A single histidine gives this target site its character: it sits on a helix, ringed by small residues, with an arginine close by and a greasy patch and several acids further along. The target is a multi-sensor hybrid histidine kinase from Halomonas, possibly just one domain of it, and the binder is a nanobody.

Target sequence: MTLPLESLREFDIDAGLVYADGDQELYLEVLAMFHEQLTTEFAGLPQRLRTDITTDLARQAHTLKGSASSVGATHIAAAAQVIDQQIKEGKTSLEVELLDRLHASIQSALHELNSVL

Starting nanobody sequence: QVQLQESGGGLVQAGGSLRLSCAASGNTISNLNTGWYRQAPGKEREFVASINPLDRTKYADSVKGRFTISRDNAKNTVYLQMNSLKPEDTAVYYCAVSEALLARRADDYDYWGQGTQVTVSS

Computed backbone of the complex, before any changes:
């Protein structure tokens, strides 16, 4: 199956391929894993981050930042980076606008992945 | 909280073999990127080998063909088989894991073991 990789809006494919050492087959499989993560372990994460920031929620935000970066999901990575940084700075609550941005980025990426995977 | 315990290091003659183990607790190793790094005295920590959740492996050029990384999910353990050892392989070997889907640099790894010494005599 050939993906229209250069047409993806939510993913910087070249950046993701650097993490995969240029292996397109690996990249496609990791994209499928990321899709699964977005529908399972990260589903509802923006909503959960509205509560008290536990150590586990902080780890989940950090993991989302790393996974999104590694596949080139630039909008998710950017939002998760700000969240990760604010938690490291000791903030106990996060702006609703920031969490809404993360949610929107996740939904947009899911819609795009659903159309190509 | 992933905890990692390396073992299997020791003193070996050049040309010999060792197998290092990295036993994990606190998470399932099959979901993690696992890497081996090494650090010789006075040098920077350097990449040796890695295995991702899809069983794709990567090796530093200096160890290709001599070292093999593998994973035993039932034992929650990653191995580094080191053959044809050379004195320049002498270092403390660290295992590290990342919960991200791919890891490229040492900074991508979240948890590190305490290290195991490998000494290769000439």
């Amino acid at each position: 199956m050939t993906l229209p990789l250069e047409s993806l809006r939510e993913f910087d494919i070249d950046a993701g391929l650097v993490y995969a050492d240029g292996d397109q087959e690996l990249y496609l499989e990791v994209l499928a894993m990321f899709h699964e993560q977005l529908t399972t372990e990260f589903a509802g994460l923006p909503q959960r981050l509205r509560t008290d920031i536990t150590t586990d929620l902080a780890r989940q935000a950090h993991t989302l930042k790393g996974s999104a970066s590694s596949v080139g999901a630039t909008h998710i990575a950017a939002a998760a980076q700000v969240i990760d940084q604010q938690i490291k700075e000791g903030k106990t609550s996060l702006e609703v606008e920031l969490l809404d941005r993360l949610h929107a980025s996740i939904q947009s990426a899911l819609h795009e992945l659903n159309s190509v995977l | 909280q992933v905890q990692l315990q390396e073992s299997g290091g020791g003193l070996v003659q050049a040309g010999g073999s060792l197998r290092l183990s990295c036993a994990a607790s606190g998470n399932t190793i099959s979901n993690l990127n696992t890497g081996w790094y090494r650090q010789a005295p006075g040098k920077e920590r350097e990449f040796v080998a890695s295995i991702n959740p899809l069983d794709r492996t990567k090796y530093a050029d200096s160890v290709k063909g001599r070292f093999t990384i593998s994973r035993d999910n039932a034992k929650n353990t990653v191995y580094l088989q080191m053959n044809s050892l050379k004195p320049e392989d002498t270092a403390v070997y660290y295992c590290a894991v990342s919960e991200a889907l791919l890891a490229r640099r040492a900074d991508d790894y979240d948890y590190w073991g305490q290290g195991t010494q490998v000494t290769v005599s000439s």

That histidine is the target's H62. Around it lie R59, T63, G66, S67 and S70; the greasy patch is V30, M33 and F34, and the acids are D21, D23 and E29. The starting binder meets them with two loops, numbered here simply along the chain. In CDR2, L54 touches M33, R56 pairs with D23 and E29, and K58 pairs with D21. In CDR3, E99 pairs with R59, A100 rests on G66, L101 and L102 cover greasy residues, and D110 hydrogen-bonds to H62. Structures and changes in binding alike come from a computer model judging predicted interfaces, not from measurement.

Would a candidate carrying R56S, L102F and R104F bind the target weaker than the parent sequence, or stronger? Much weaker, the model predicts, so the parent sequence stands. In the parent, R56 forms salt bridges with the target's D23 and E29, L102 covers Y19, A20, V30 and S70, and R104 lies on V18 and Y19. With all three replacements the model finds no dependable placement. Serine cannot supply arginine's positive charge to the two acids, which probably hurts, though the two phenylalanines may share the blame.

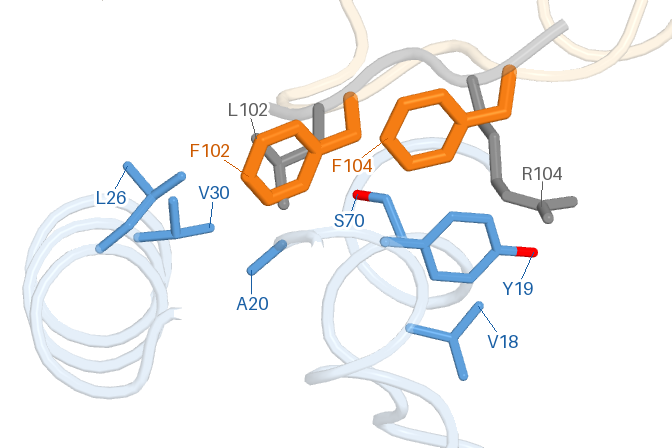
Close-up of L102F and R104F near the target's V18, Y19, A20, L26, V30 and S70, with old side chains gray, new ones orange and target residues blue. These views use one predicted model apiece and draw its polar contacts as dashes; the discussion ignores those that don't recur across predictions.

Would the A100K candidate outcompete the parent sequence for the target? No, by prediction it would lose heavily, and A100 stays. This CDR3 alanine rests on the target's G66, a small residue against a smaller one. With lysine there, the predicted complex loses its defined arrangement. The likely reason is size and charge: a long, positively charged chain replaces a methyl group at a close contact.

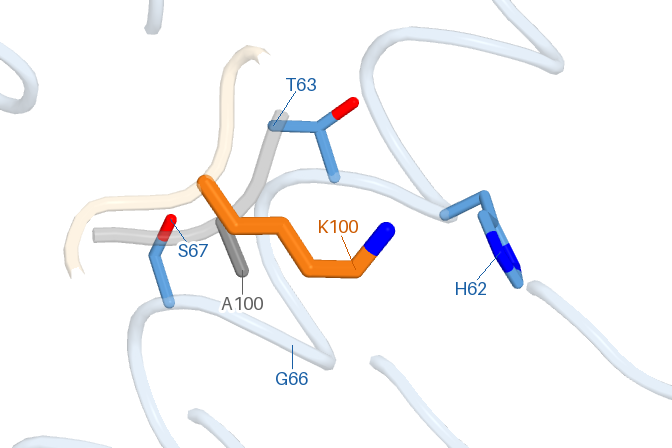
Close-up of A100K with the target's H62, T63, G66 and S67.

Classify the expected effect of L54Y, L101F and D108S together on interface affinity: enhancing, neutral or detrimental? Strongly detrimental, according to the model; none of the three is kept. L54 had touched M33, L101 had covered V30, M33, F34, Q37 and S67 while its backbone hydrogen-bonded to S67, and D108 had only grazed Y19. None of these contacts can be relied on in the candidate. The extra bulk of phenylalanine at the well-packed position 101 is one possible cause, but the replacements came together and cannot be separated.

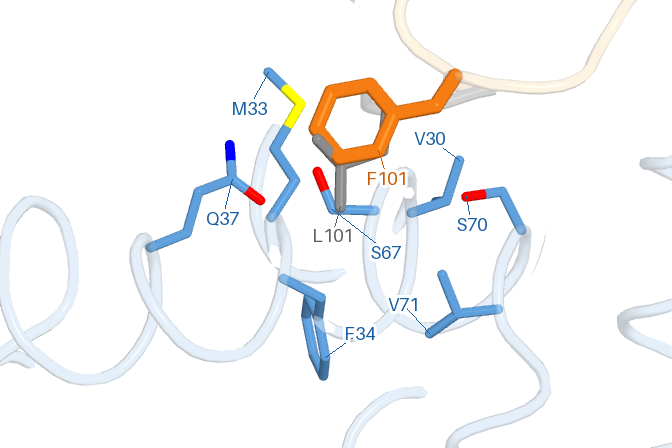
Close-up of L101F with the target's V30, M33, F34, Q37, S67, S70 and V71.

Would L101I, L102M and R104L together bind the target weaker than the parent sequence, or stronger? Stronger, by the model's estimate, and all three replacements pass into a new parent sequence. I101 keeps every contact L101 had, including the backbone hydrogen bond to S67. M102 still covers Y19 and V30 and keeps its backbone bond to S70, but gives up packing on A20 and S70. L104 covers V18 and Y19 as R104 did, and the backbone of G26, at the edge of CDR1, gains a hydrogen bond to R59. Leucine may suit greasy V18 better than a charged arginine, though no single replacement can claim the gain.

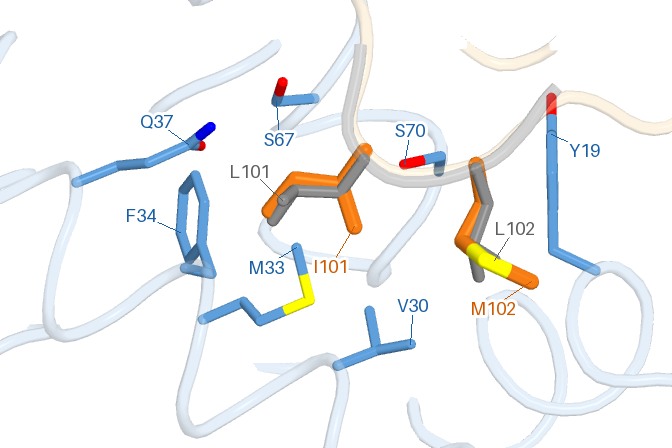
Close-up of L101I and L102M with the target's Y19, V30, M33, F34, Q37, S67 and S70.

Would the D108T candidate outcompete the parent sequence for the target? No, it is predicted to lose by a wide margin, and D108 remains. This CDR3 aspartate makes only marginal contact with the target's Y19, yet with threonine the model cannot settle the complex. The contacts do not explain so large a loss. Removing the negative charge might disturb the loop itself, but that is a guess.

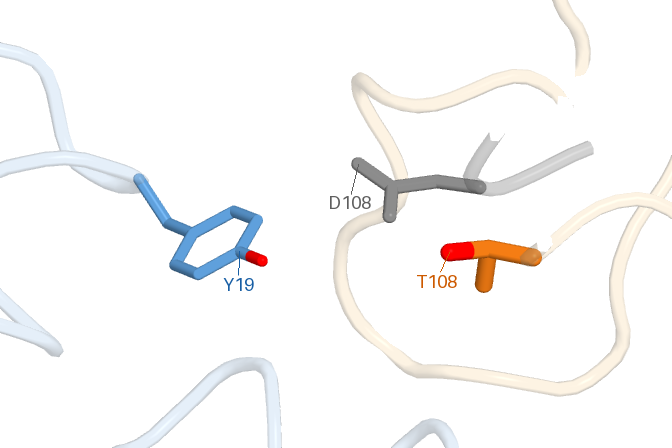
Close-up of D108T beside the target's Y19.

Classify the expected effect of L54D, I101V and L104F together: enhancing, neutral or detrimental? Detrimental, and severely so in the model; the parent sequence is unchanged. L54 had touched M33, I101 had covered V30, M33, F34, Q37 and S67, and L104 had covered V18 and Y19. No trustworthy interface survives the replacements. A charged aspartate is a poor partner for greasy M33, which probably contributes, while the effects of the valine and the phenylalanine stay hidden behind it.

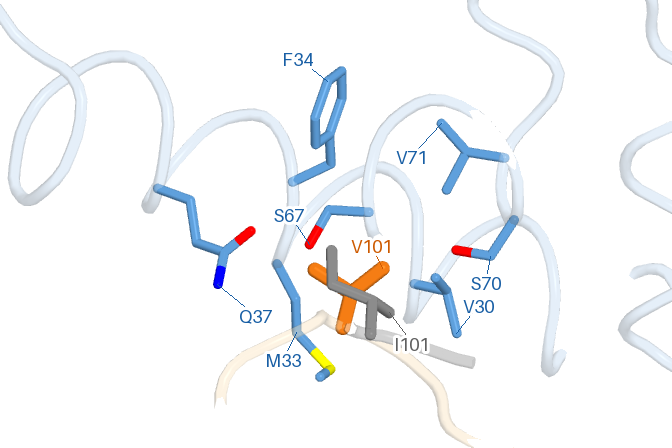
Close-up of I101V with the target's V30, M33, F34, Q37, S67, S70 and V71.

Would I101L, M102L and L104P together bind the target weaker than the parent sequence, or stronger? Far weaker, by prediction, so I101, M102 and L104 stay. Here the complex still forms in the model, which makes the losses visible. L101 covers the same residues as I101 but without the backbone hydrogen bond to S67. L102 regains A20 and S70 as packing partners, yet its backbone bond to S70 is gone. P104 touches Y19 but not V18, and G26 loses its bond to R59. The lost hydrogen bonds probably outweigh the regained packing; which replacement costs most is unclear.

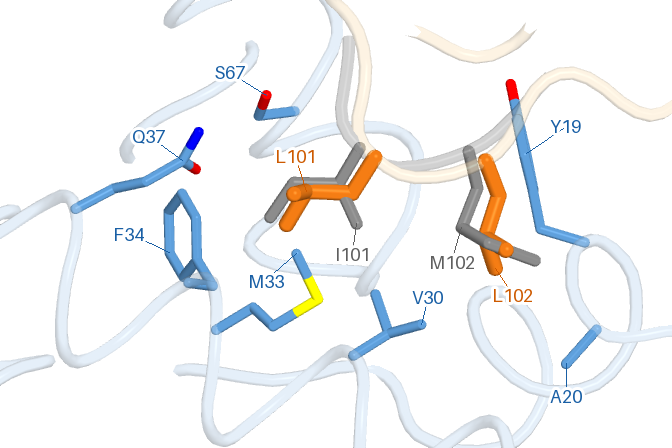
Close-up of I101L and M102L with the target's Y19, A20, V30, M33, F34, Q37 and S67.

Would the L54F candidate outcompete the parent sequence for the target? Yes, the model expects it would, and F54 is carried forward. L54 had reached only M33; F54 covers L26, E29, V30 and M33. Since this is the only replacement, the predicted gain belongs to it. A larger, flat, greasy side chain likely gains by covering more of this mostly greasy surface.

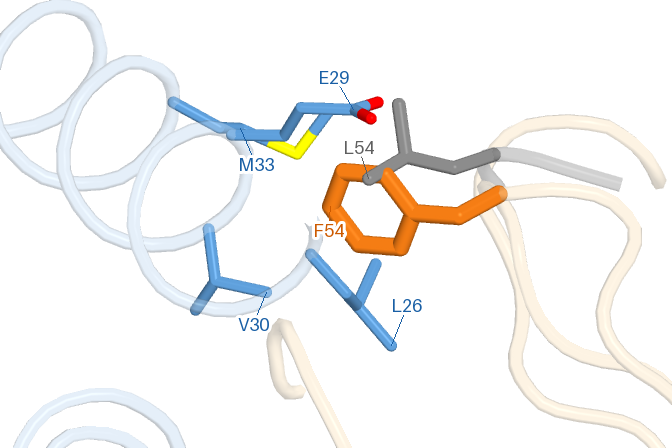
Close-up of L54F with the target's L26, E29, V30 and M33.

Classify the expected effect of F54V, E99T and A100H together: enhancing, neutral or detrimental? Detrimental by a large margin, the model suggests, and the parent sequence holds. V54 keeps only E29 of the four residues F54 covered. T99 loses the salt bridge to R59, though it packs on T63 and gains backbone hydrogen bonds with S67. H100 adds a side-chain hydrogen bond to the backbone of G66 and packs on G66 and S70, and M102 also reaches S70. D110, meanwhile, loses H62 altogether. The new contacts seem not to repay the lost greasy cover and the lost charge pair, but the shares cannot be divided.

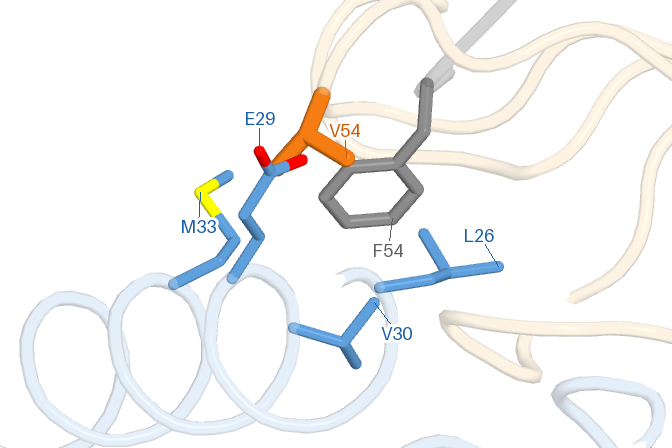
Close-up of F54V with the target's L26, E29, V30 and M33.

Would the D110T candidate bind the target weaker than the parent sequence, or stronger? Probably neither; the prediction is roughly equal, and the parent sequence keeps D110. The aspartate hydrogen-bonds to H62 and packs against it, and T110 does both as well. Threonine's hydroxyl can also hydrogen-bond, so a full negative charge does not appear essential here.

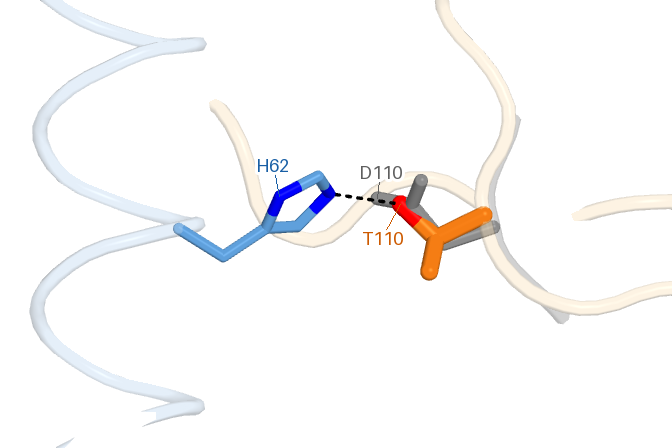
Close-up of D110T beside the target's H62.

Would a candidate with R56N, I101T and D108Y outcompete the parent sequence for the target? No, it would be expected to lose badly, and nothing is carried forward. In this parent R56 pairs with D23 and packs on L26, I101 sits among V30, M33, F34, Q37 and S67, and D108 scarcely meets Y19. The candidate yields no reliable interface. Asparagine lacks the charge that D23 attracts, and threonine is more polar than its greasy neighbors favor; either could matter, and D108Y could too.

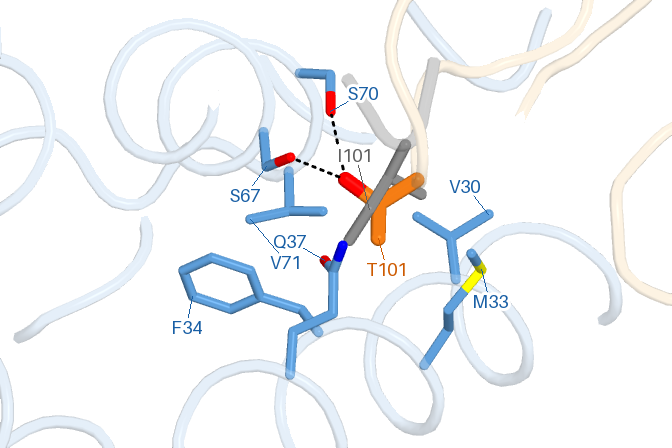
Close-up of I101T with the target's V30, M33, F34, Q37, S67, S70 and V71.

Classify the expected effect of I101D, A103K and L104N together: enhancing, neutral or detrimental? Detrimental, and heavily so in the model, leaving the parent sequence in place. I101 had filled the greasy patch, A103 had lightly met Y19, and L104 had covered Y19. All of that becomes uncertain. Putting a negative charge among V30, M33 and F34 is the likeliest single harm, though three replacements in one loop cannot be told apart.

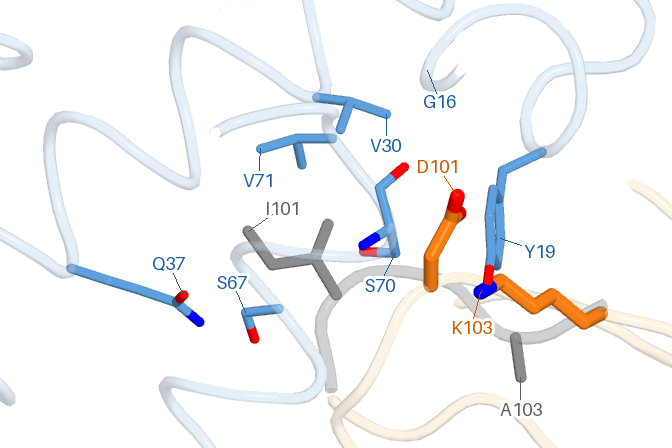
Close-up of I101D and A103K, with the variant laid onto the earlier design's pose, and the target's G16, Y19, V30, Q37, S67, S70 and V71.

Would F54D, I101A and A103Q together bind the target weaker than the parent sequence, or stronger? Much weaker, by the model's reckoning, so all three original residues stay. F54 had covered L26, E29, V30 and M33, I101 had covered the neighboring greasy residues, and A103 had made slight contact with Y19. The model now has no convincing complex to offer. Aspartate would bring a negative charge near the target's E29, and alanine is too small to fill isoleucine's space; both plausibly hurt, in unknown proportion.

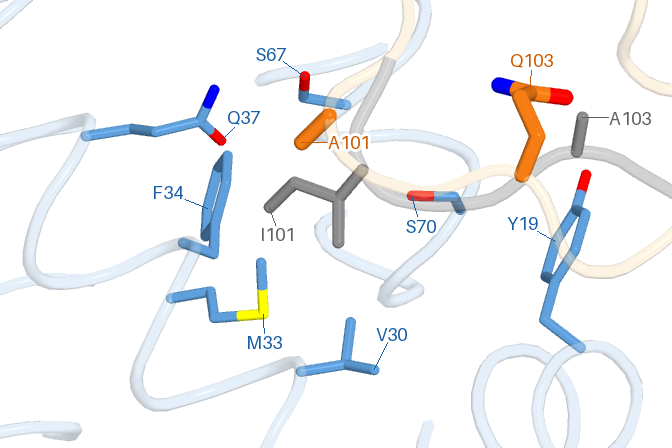
Close-up of I101A and A103Q with the target's Y19, V30, M33, F34, Q37, S67 and S70.

Would a candidate with P53I, T57I and A100N outcompete the parent sequence for the target? Yes, plausibly it would, the model predicts, and all three replacements join the parent sequence. P53 had no lasting contact with the target; I53 packs on M33. Residue 57 has none before or after. N100 still rests on G66, as A100 did. The backbone hydrogen bonds from G26 to R59 and from M102 to S70 disappear, yet the prediction improves. Added greasy contact at M33 may help, but the gain belongs to the set, and the contacts explain it only in part.

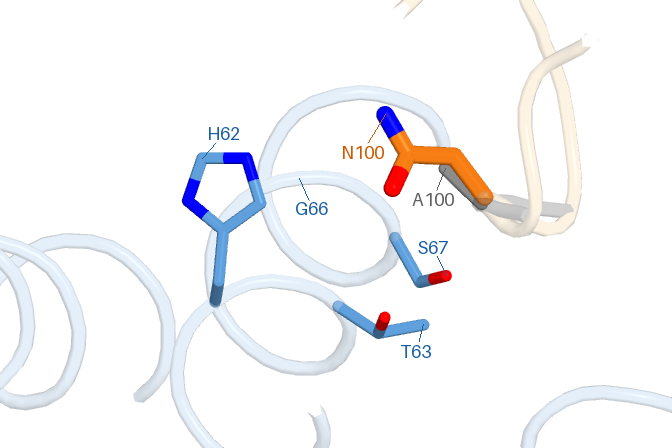
Close-up of A100N with the target's H62, T63, G66 and S67.

D108T can be put to this newer parent sequence as well: is its expected effect enhancing, neutral or detrimental? Detrimental, again by a wide margin in the model, and D108 stays. The aspartate still does little more than brush Y19, and the threonine version again lacks a settled interface. The changed surroundings do not rescue it, and the contacts still give no clear reason.

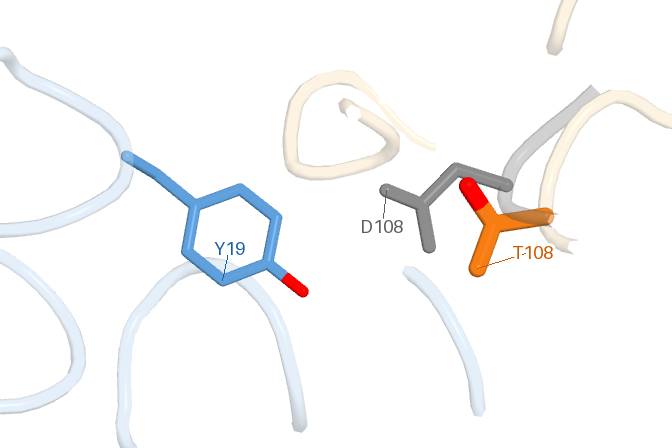
Close-up of D108T, with the variant laid onto the earlier design's pose, beside the target's Y19.

Would the I101N candidate bind the target weaker than the parent sequence, or stronger? Far weaker, most likely, in the model's view, and I101 is retained. The isoleucine covers V30, M33, F34 and S67, and its backbone hydrogen-bonds to S67. With asparagine no part of the predicted interface can be trusted. This replacement stands alone, so the loss is its own: a polar side chain probably cannot repay the greasy contact it removes.

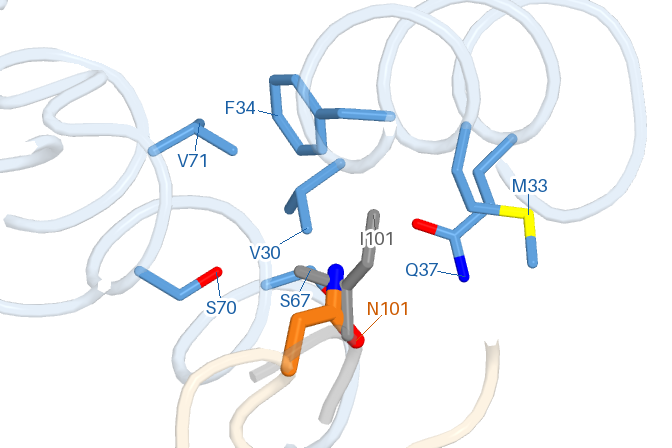
Close-up of I101N with the target's V30, M33, F34, Q37, S67, S70 and V71.

Would the M102L candidate outcompete the parent sequence for the target? No, it is predicted to lose by a wide margin, so M102 stays. M102 covers Y19 and V30. L102 keeps Y19, loses V30 and regains a backbone hydrogen bond to S70. Methionine's longer chain may serve V30 better, though the size of the drop exceeds what these contacts explain.

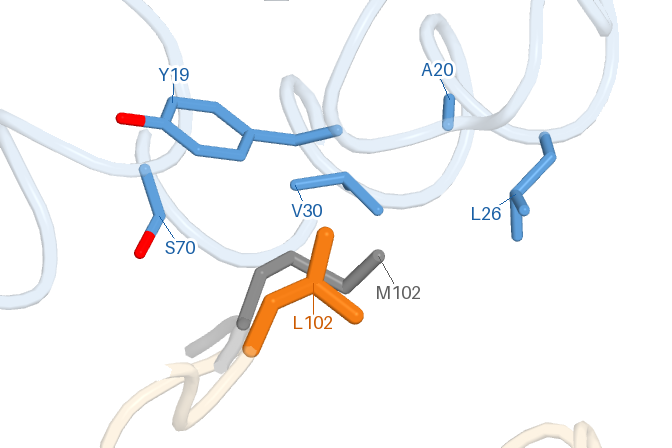
Close-up of M102L with the target's Y19, A20, L26, V30 and S70.

The parent sequence left standing is the best design overall, predicted to bind far better than the starting nanobody. It carries P53I, L54F, T57I, A100N, L101I, L102M and R104L: QVQLQESGGGLVQAGGSLRLSCAASGNTISNLNTGWYRQAPGKEREFVASINIFDRIKYADSVKGRFTISRDNAKNTVYLQMNSLKPEDTAVYYCAVSENIMALRADDYDYWGQGTQVTVSS

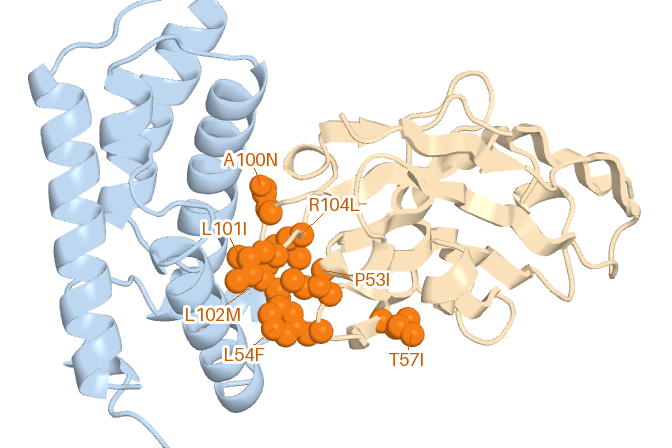
The whole final complex, with the target pale blue, the binder pale orange and the side chains that differ from the start shown as orange spheres.

What does this target want from a binder? The predictions favor a greasy center framed by charges. At 54, a large aromatic phenylalanine serves L26, V30 and M33 better than leucine; valine and aspartate appeared only in losing combinations. At 101, isoleucine suits V30, M33 and F34, and asparagine alone is enough to spoil the prediction. At 102, methionine is favored over leucine in the final setting. Leucine at 104 and isoleucine at 53 came in with winning groups, so their own worth is less sure.

Around that center, opposite charges match: R56 with D23, K58 with D21, E99 with R59. Both candidates that removed the arginine and the one that removed the glutamate fared badly, always alongside other replacements, and K58 was never varied. Facing H62, position 110 needs a hydrogen-bonding side chain, and aspartate or threonine will do. Against G66, position 100 should stay compact: alanine and asparagine are accepted, while lysine is to be avoided. D108 is best left alone, since threonine failed there in two settings, for reasons the contacts do not show.